The starting design was a 72-residue minibinder against a bacterial ferritin-like diiron domain-containing protein.

Target sequence: MDNTKVLACLNNILKLELAGVVRYTHYALMVQGPYRLSVVSWLREQAKESLTHAEAVGEHITSLGEHPTLKIGELLETHKHSTEDILNECLDHERSAIEAYYKLLKNIEGESIMLEEFSRTMIATEEMHEAELKKMLKDNF

Starting binder: STPEEEAARDERNSEYAFRLFKDVIQHFKDKGVSDDIIAIFEDYLERAKNAKNADERLFILIHAFGAAQDYI

Here is the predicted structure of the unmutated complex.
Amino acid sequence: MDNTKVLACLNNILKLELAGVVRYTHYALMVQGPYRLSVVSWLREQAKESLTHAEAVGEHITSLGEHPTLKIGELLETHKHSTEDILNECLDHERSAIEAYYKLLKNIEGESIMLEEFSRTMIATEEMHEAELKKMLKDNF
Amino acid sequence: STPEEEAARDERNSEYAFRLFKDVIQHFKDKGVSDDIIAIFEDYLERAKNAKNADERLFILIHAFGAAQDYI
Repeated sequence: MDNTKVLACLNNILKLELAGVVRYTHYALMVQGPYRLSVVSWLREQAKESLTHAEAVGEHITSLGEHPTLKIGELLETHKHSTEDILNECLDHERSAIEAYYKLLKNIEGESIMLEEFSRTMIATEEMHEAELKKMLKDNF
Repeated sequence: STPEEEAARDERNSEYAFRLFKDVIQHFKDKGVSDDIIAIFEDYLERAKNAKNADERLFILIHAFGAAQDYI
């Protein structure tokens, strides 16, 4: 296992998850239009999950003997208010997270059972979020 | 990206998160969230304002954002 590459993957994921906390909070404040209340509820839950995921990633970084870097990824100051536009931004974010977790998995597959199980669990979770977003976009917009 | 570009991005992100959290508090005031709850989040904002560096500020704000979700 190349710890330098694994730590780079984990820190990139941490940046994405921390950005998710801020971005999903902002979207929950901005969203307007049909289905607003249910979309706000979903966005609040995603912000809370992003924090939980960031904490888990940070613990893995610490377990590898390093200090987690508290940095935020891209925040996108687009100021869009439509539910459809906000959900598309969420979909792009979830897809970036899926890609980042797949990259981690590729670097630790066959090397660490703990990180493999973590990576696969997170991919499944983020793929469920992606699927939910696709359903919301397809059925309502 | 260079270390200088990363530091500039980190400062922009920290300032953006700080401004957004002020908007969160204003949203709570507009919604009529109780003064006791508002005071908790005003304390988070004051602690973030007085943070020693961008990392500490972000740490405080991230947890403030997490706690705020129940009231949005």

The binder lay against the target with its first and third helices. Binder Y16, L20, I62 and F65 covered a largely nonpolar helical surface made of target L18, V21, V22, T25 and H26. Binder D10, N13, R19, L58 and F59 met the target loop running from L70 to E77, while binder Q69, D70 and I72 sat by the basic pair of target R44 and K48. Nothing was tested at the bench, and all structures and changes in binding described here are computed predictions.

## Variant 1: L58->I

Replacement L58->I, in the binder's third helix, left predicted binding about where it was. Leucine had rested against target K71 and I72, and isoleucine kept only the contact with I72. The two side chains are equal in size and similarly nonpolar, which may explain why the exchange was tolerated. The starting design remained the current lead.

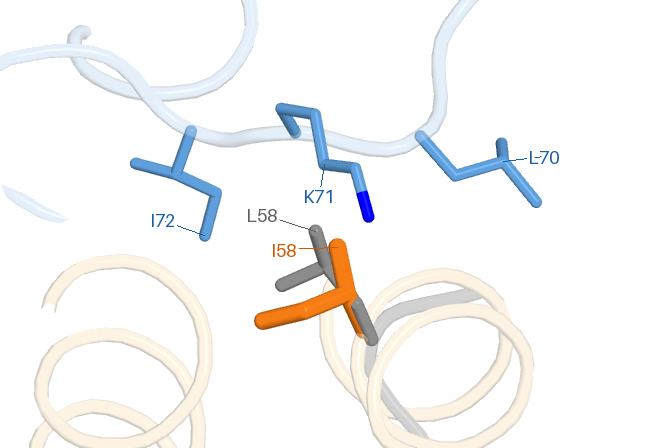
Binder L58->I beside target L70, K71 and I72, with the old side chain in gray, the new one in orange and target residues in blue. Each close-up shows one of several predicted models, with close polar atoms joined by dashes; the text goes by what most predictions agree on, which may be fewer bonds.

## Variant 2: Y16->F

Y16->F in the first helix gave a predicted gain. Phenylalanine kept the tyrosine's contacts with target V22, H26, L75 and E77 but gave up its hydrogen bond to H26. Elsewhere, binder N13 gained a hydrogen bond to the backbone of target G73, and binder D55 came against target L70. The ring seems to have mattered more than the hydroxyl in this partly nonpolar site. This variant became the current lead.

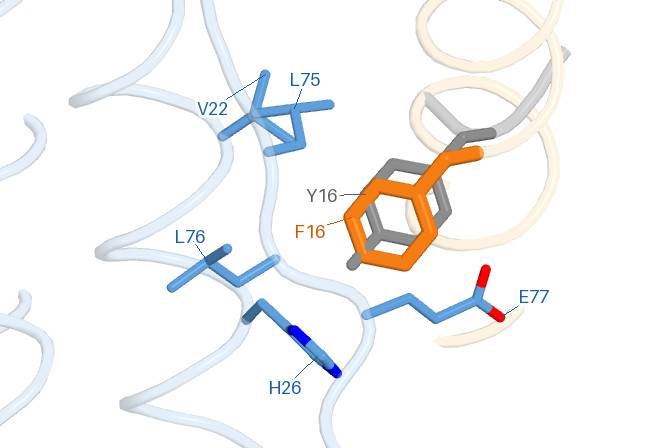
Binder Y16->F among target V22, H26, L75, L76 and E77.

## Variant 3: N13->R

With N13->R in the first helix, the modelled interface deteriorated sharply. Asparagine had hydrogen-bonded to the backbone of target I72 and G73. Arginine lay along more of the loop but kept only the bond to I72, and binder L20 and L58 lost some of their contacts. A short amide probably fitted this stretch of backbone better than a long, charged side chain. N13 was retained.

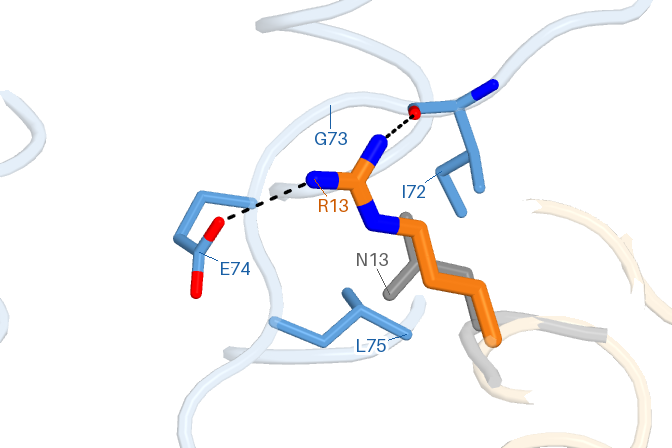
Binder N13->R next to target I72, G73, E74 and L75.

## Variant 4: H27->W

The variant carrying H27->W, further along the first helix, was expected to be a much weaker binder. Histidine had touched target L29, and tryptophan reached both L29 and R44. However, binder L58 parted from target L70 and K71, and binder Q69 from target A47. The larger ring may have shifted the binder at the expense of contacts elsewhere, and it was not carried forward.

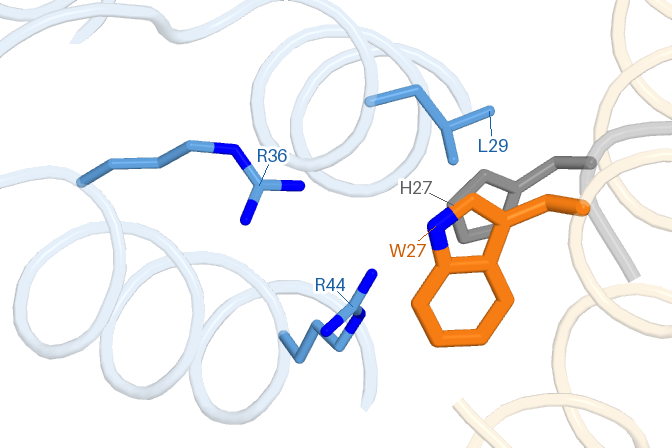
Binder H27->W with target L29, R36 and R44.

## Variant 5: I72->Q

At the binder's C-terminus, I72->Q made no appreciable difference to predicted binding. Glutamine leaned on target R44 as isoleucine had. Hydrogen bonds appeared from binder H27 to target R44 and from binder Q69 to the backbone of target A47, while binder D55 and L58 lost contacts with the target loop. These changes may have offset each other. The current lead stayed as it was.

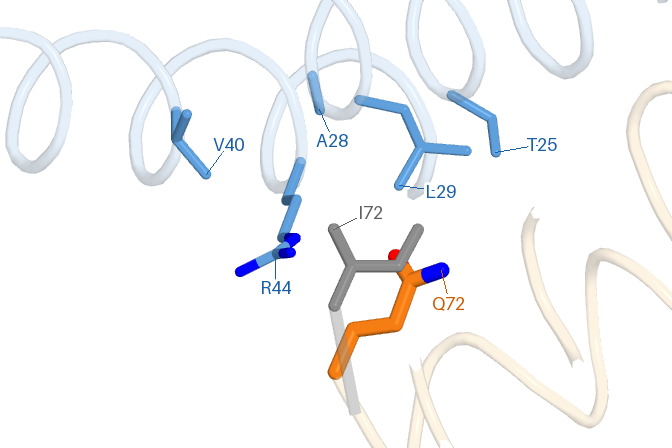
Binder I72->Q near target T25, A28, L29, V40 and R44.

## Variant 6: D55->G

D55->G, early in the third helix, was also about neutral in the prediction. Aspartate had rested on target L70, which glycine hardly reached. A carboxylate is a poor partner for leucine, so that contact was probably worth little. The current lead kept D55.

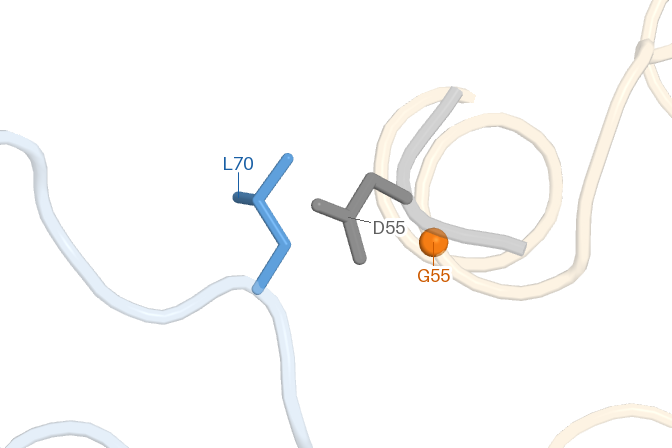
Binder D55->G opposite target L70.

## Variant 7: L58->I

L58->I was tried again, now with F16 present, and the modelled interface improved. In this background leucine had touched target L70, K71 and I72, and isoleucine held on to the nonpolar L70 and I72. Binder D10 gained a salt bridge to target K15 and binder N13 settled against target I72, although binder F16 lost target V22.

The same replacement had been neutral alongside Y16, so its value apparently depended on how the rest of the binder was seated. The variant with both F16 and I58 became the current lead.

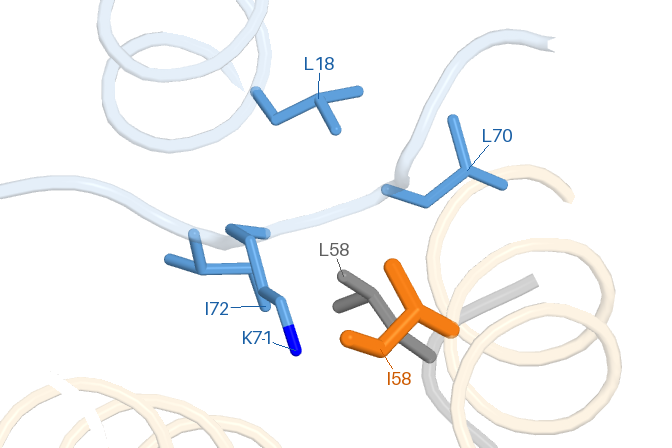
Binder L58->I with target L18, L70, K71 and I72.

## Variant 8: I62->Y

I62->Y, in the middle of the third helix, brought a large predicted loss. Isoleucine had nestled among target L18, V21 and L51. Tyrosine kept L18 but traded the other two for target I72, and binder I58 came away from target L70. A long ring with a polar tip was probably a poor match for this aliphatic cluster. The replacement was dropped.

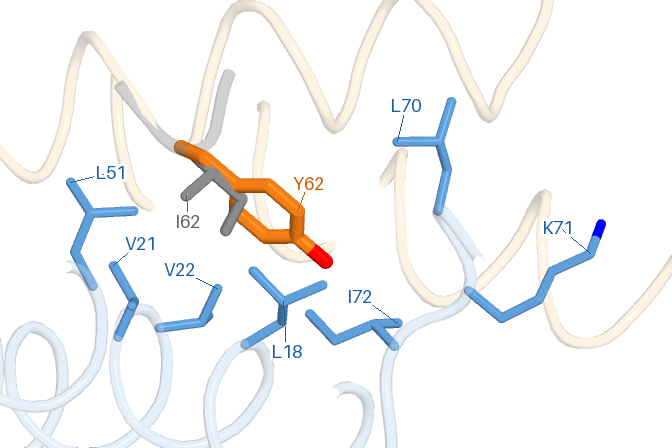
Binder I62->Y amid target L18, V21, V22, L51 and loop residues L70 to I72.

## Variant 9: G66->V

One helical turn further on, G66->V made the modelled interface much worse. Glycine had only grazed target L51, whereas valine made full contact with it. At the same time, binder A17 and L20 both lost target V22, and the salt bridge from binder D10 to target K15 disappeared. The added bulk may have kept the binder from sitting closely on the target helices. G66 stayed.

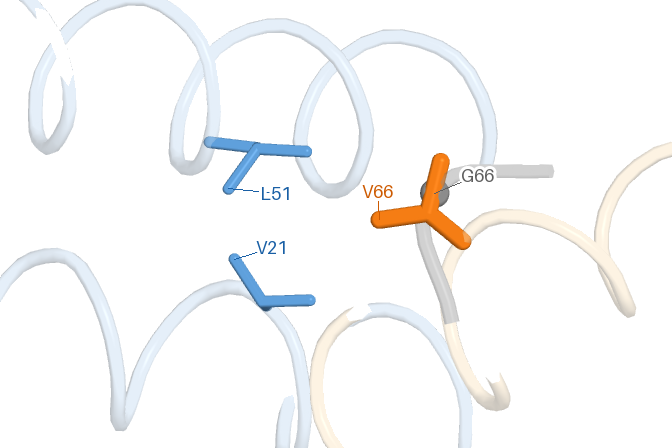
Binder G66->V beside target V21 and L51.

## Variant 10: R19->Y

Replacing R19->Y in the first helix was expected to weaken binding greatly. Arginine had formed a salt bridge with target E77, while tyrosine found no lasting partner on the target. Losing the positive charge opposite this acidic loop residue is the simplest explanation, though binder D10, A17 and I58 also lost contacts. The current lead was unchanged.

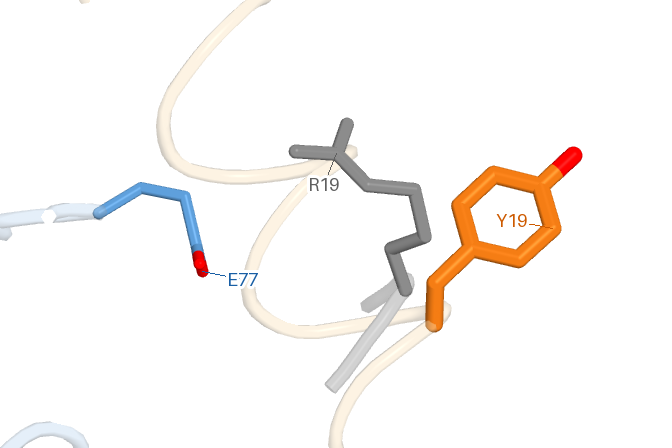
Binder R19->Y and target E77.

## Variant 11: F65->H

For F65->H in the third helix, the prediction was a large loss. Phenylalanine had covered target V21, V22 and T25, and histidine reached only V22 and T25. Binder N13 also lost its hydrogen bond to the backbone of target G73. Valine side chains offer an imidazole no hydrogen-bond partner, so burying the more polar ring was probably costly. Histidine was not kept.

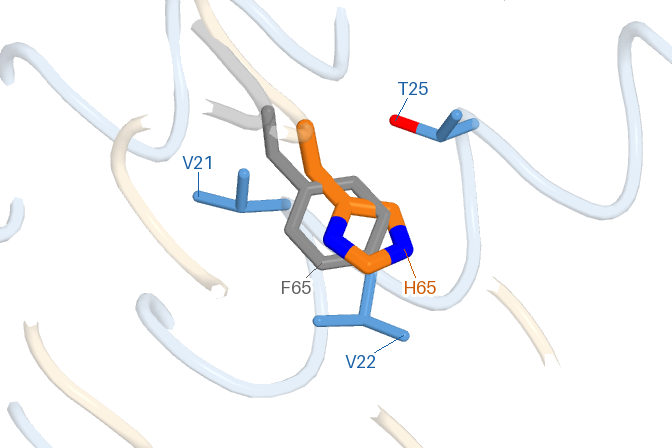
Binder F65->H facing target V21, V22 and T25.

## Variant 12: N13->Y

N13->Y yielded what was expected to be a far weaker binder. Tyrosine spread along target I72, G73, E74 and L75 but made neither of asparagine's hydrogen bonds to the loop backbone. As with arginine, broader contact did not seem to make up for lost hydrogen bonding. N13 again stayed in place.

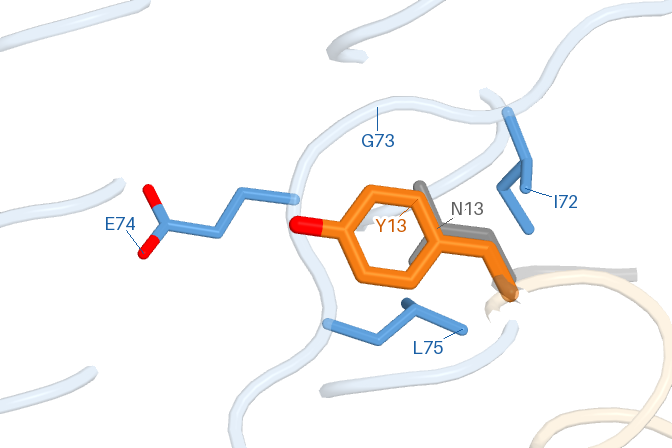
Binder N13->Y along target I72, G73, E74 and L75.

## Variant 13: I62->A

The replacement I62->A caused a steep deterioration of the modelled interface. Alanine scarcely reached target L18, V21 and L51, all of which isoleucine had contacted, and probably left a gap between them. Together with the tyrosine result, this suggested a site that needs a nonpolar side chain of a particular size and shape. The current lead kept I62.

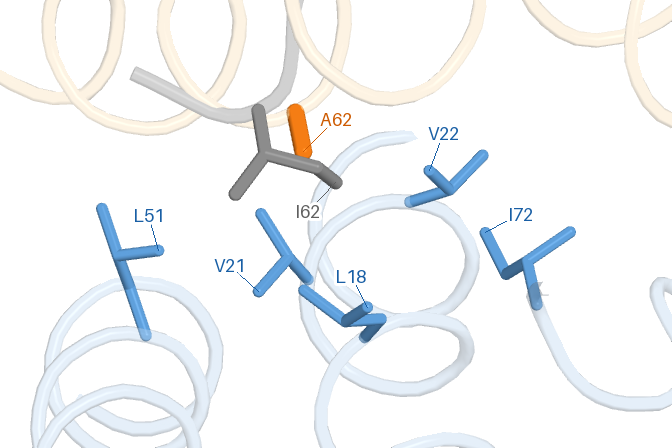
Binder I62->A among target L18, V21, V22, L51 and I72.

## Variant 14: D55->H

With D55->H came a heavy predicted loss. Histidine kept aspartate's contact with target L70 and added K71, which also formed a salt bridge with binder E6. Meanwhile binder D10, A17 and I58 lost target K15, V22 and L70, respectively. Since glycine had been tolerated here in an earlier lead, the added ring may have been the problem. However, the same losses recurred in several other variants, and the contacts gave no specific cause. The variant was set aside.

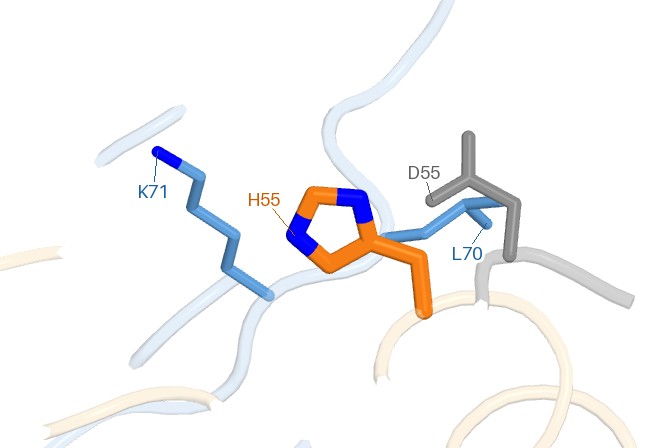
Binder D55->H by target L70 and K71, with the old binder superimposed on the new pose.

## Variant 15: Q69->D

Late in the third helix, Q69->D was predicted to weaken binding substantially. Glutamine had linked two target helices, hydrogen-bonding to T25, making a backbone hydrogen bond with R44 and lying against A47 and K48. Aspartate retained only the K48 contact. Although its charge might seem suited to these basic neighbours, it was probably too short to span the site, and it lacks the amide's hydrogen-bond donor. Q69 was retained.

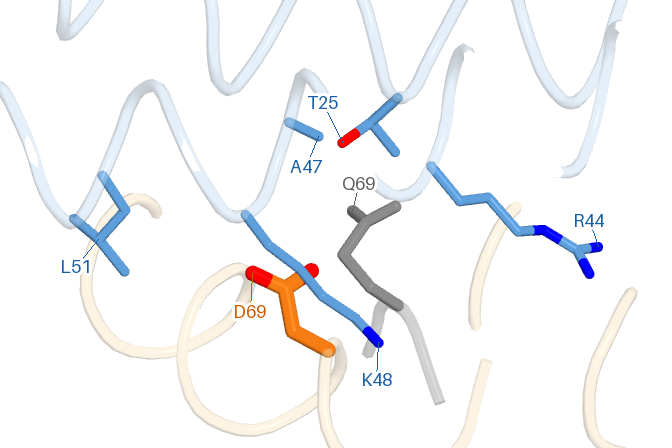
Binder Q69->D with target T25, R44, A47, K48 and L51.

## Variant 16: F65->L

The variant with F65->L was expected to be a stronger binder. Leucine stayed on target V21 and V22 and let go of T25, which binder L20 now touched. Binder F16 regained target V22, although the salt bridge from binder D10 to target K15 was lost. Unlike histidine, leucine was smaller without being more polar, which may have let the first helix settle while both valines stayed covered. It was carried into the current lead.

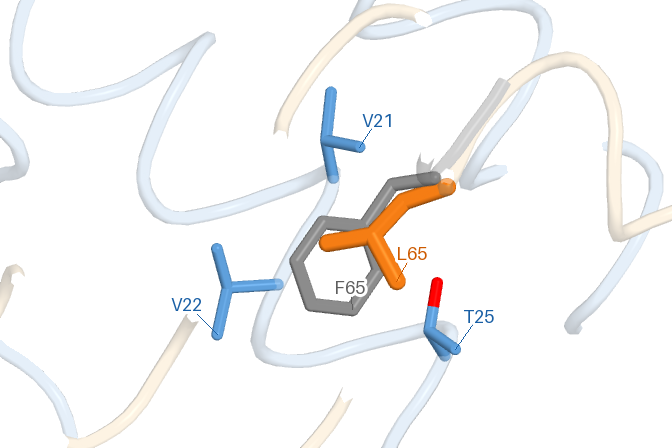
Binder F65->L against target V21, V22 and T25.

## The resulting design

The best design overall carried Y16->F + L58->I + F65->L. It showed a large predicted gain over the start, and its interface was modelled with confidence.

Final binder: STPEEEAARDERNSEFAFRLFKDVIQHFKDKGVSDDIIAIFEDYLERAKNAKNADERIFILIHALGAAQDYI

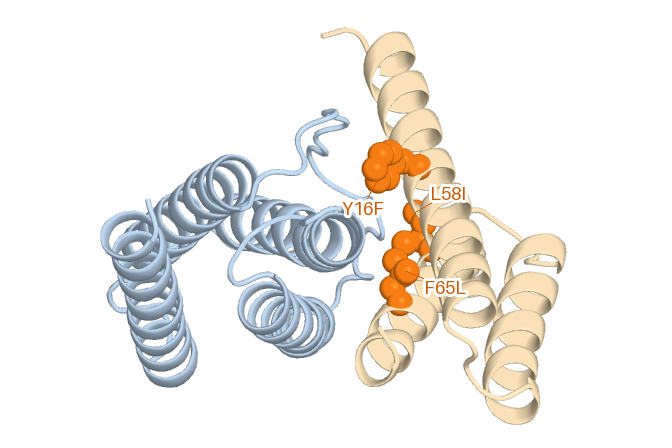
The whole final complex, with the target in pale blue, the binder in pale orange and the side chains changed from the start as orange spheres.

## What this target wants from a binder

The predictions favored a closely fitted nonpolar core over target L18, V21 and V22, extending to L70, I72 and L75 in the target loop. On the binder, this meant phenylalanine at 16 and medium-sized aliphatic side chains at I58, I62 and L65, with the benefit of I58 appearing only once F16 was present. Glycine was preferred to valine at 66.

Around that core, they favored polar side chains with suitable reach: a short amide at binder 13 for the backbone of target I72 and G73, arginine at binder 19 for target E77, and a longer amide at binder 69 for target T25 and the neighbouring helix. The binder tolerated glutamine at 72 and glycine at 55, with no clear benefit from either.

The models argued against extra bulk at binder 13, 27, 55 and 66, a much larger or smaller residue at 62, a polar ring at 65, loss of the charge at 19 and a short acid at 69. Several larger side chains touched more of the target and still gave large predicted losses, so the predictions favored preserving the fit of both binder helices over adding contact at any one position.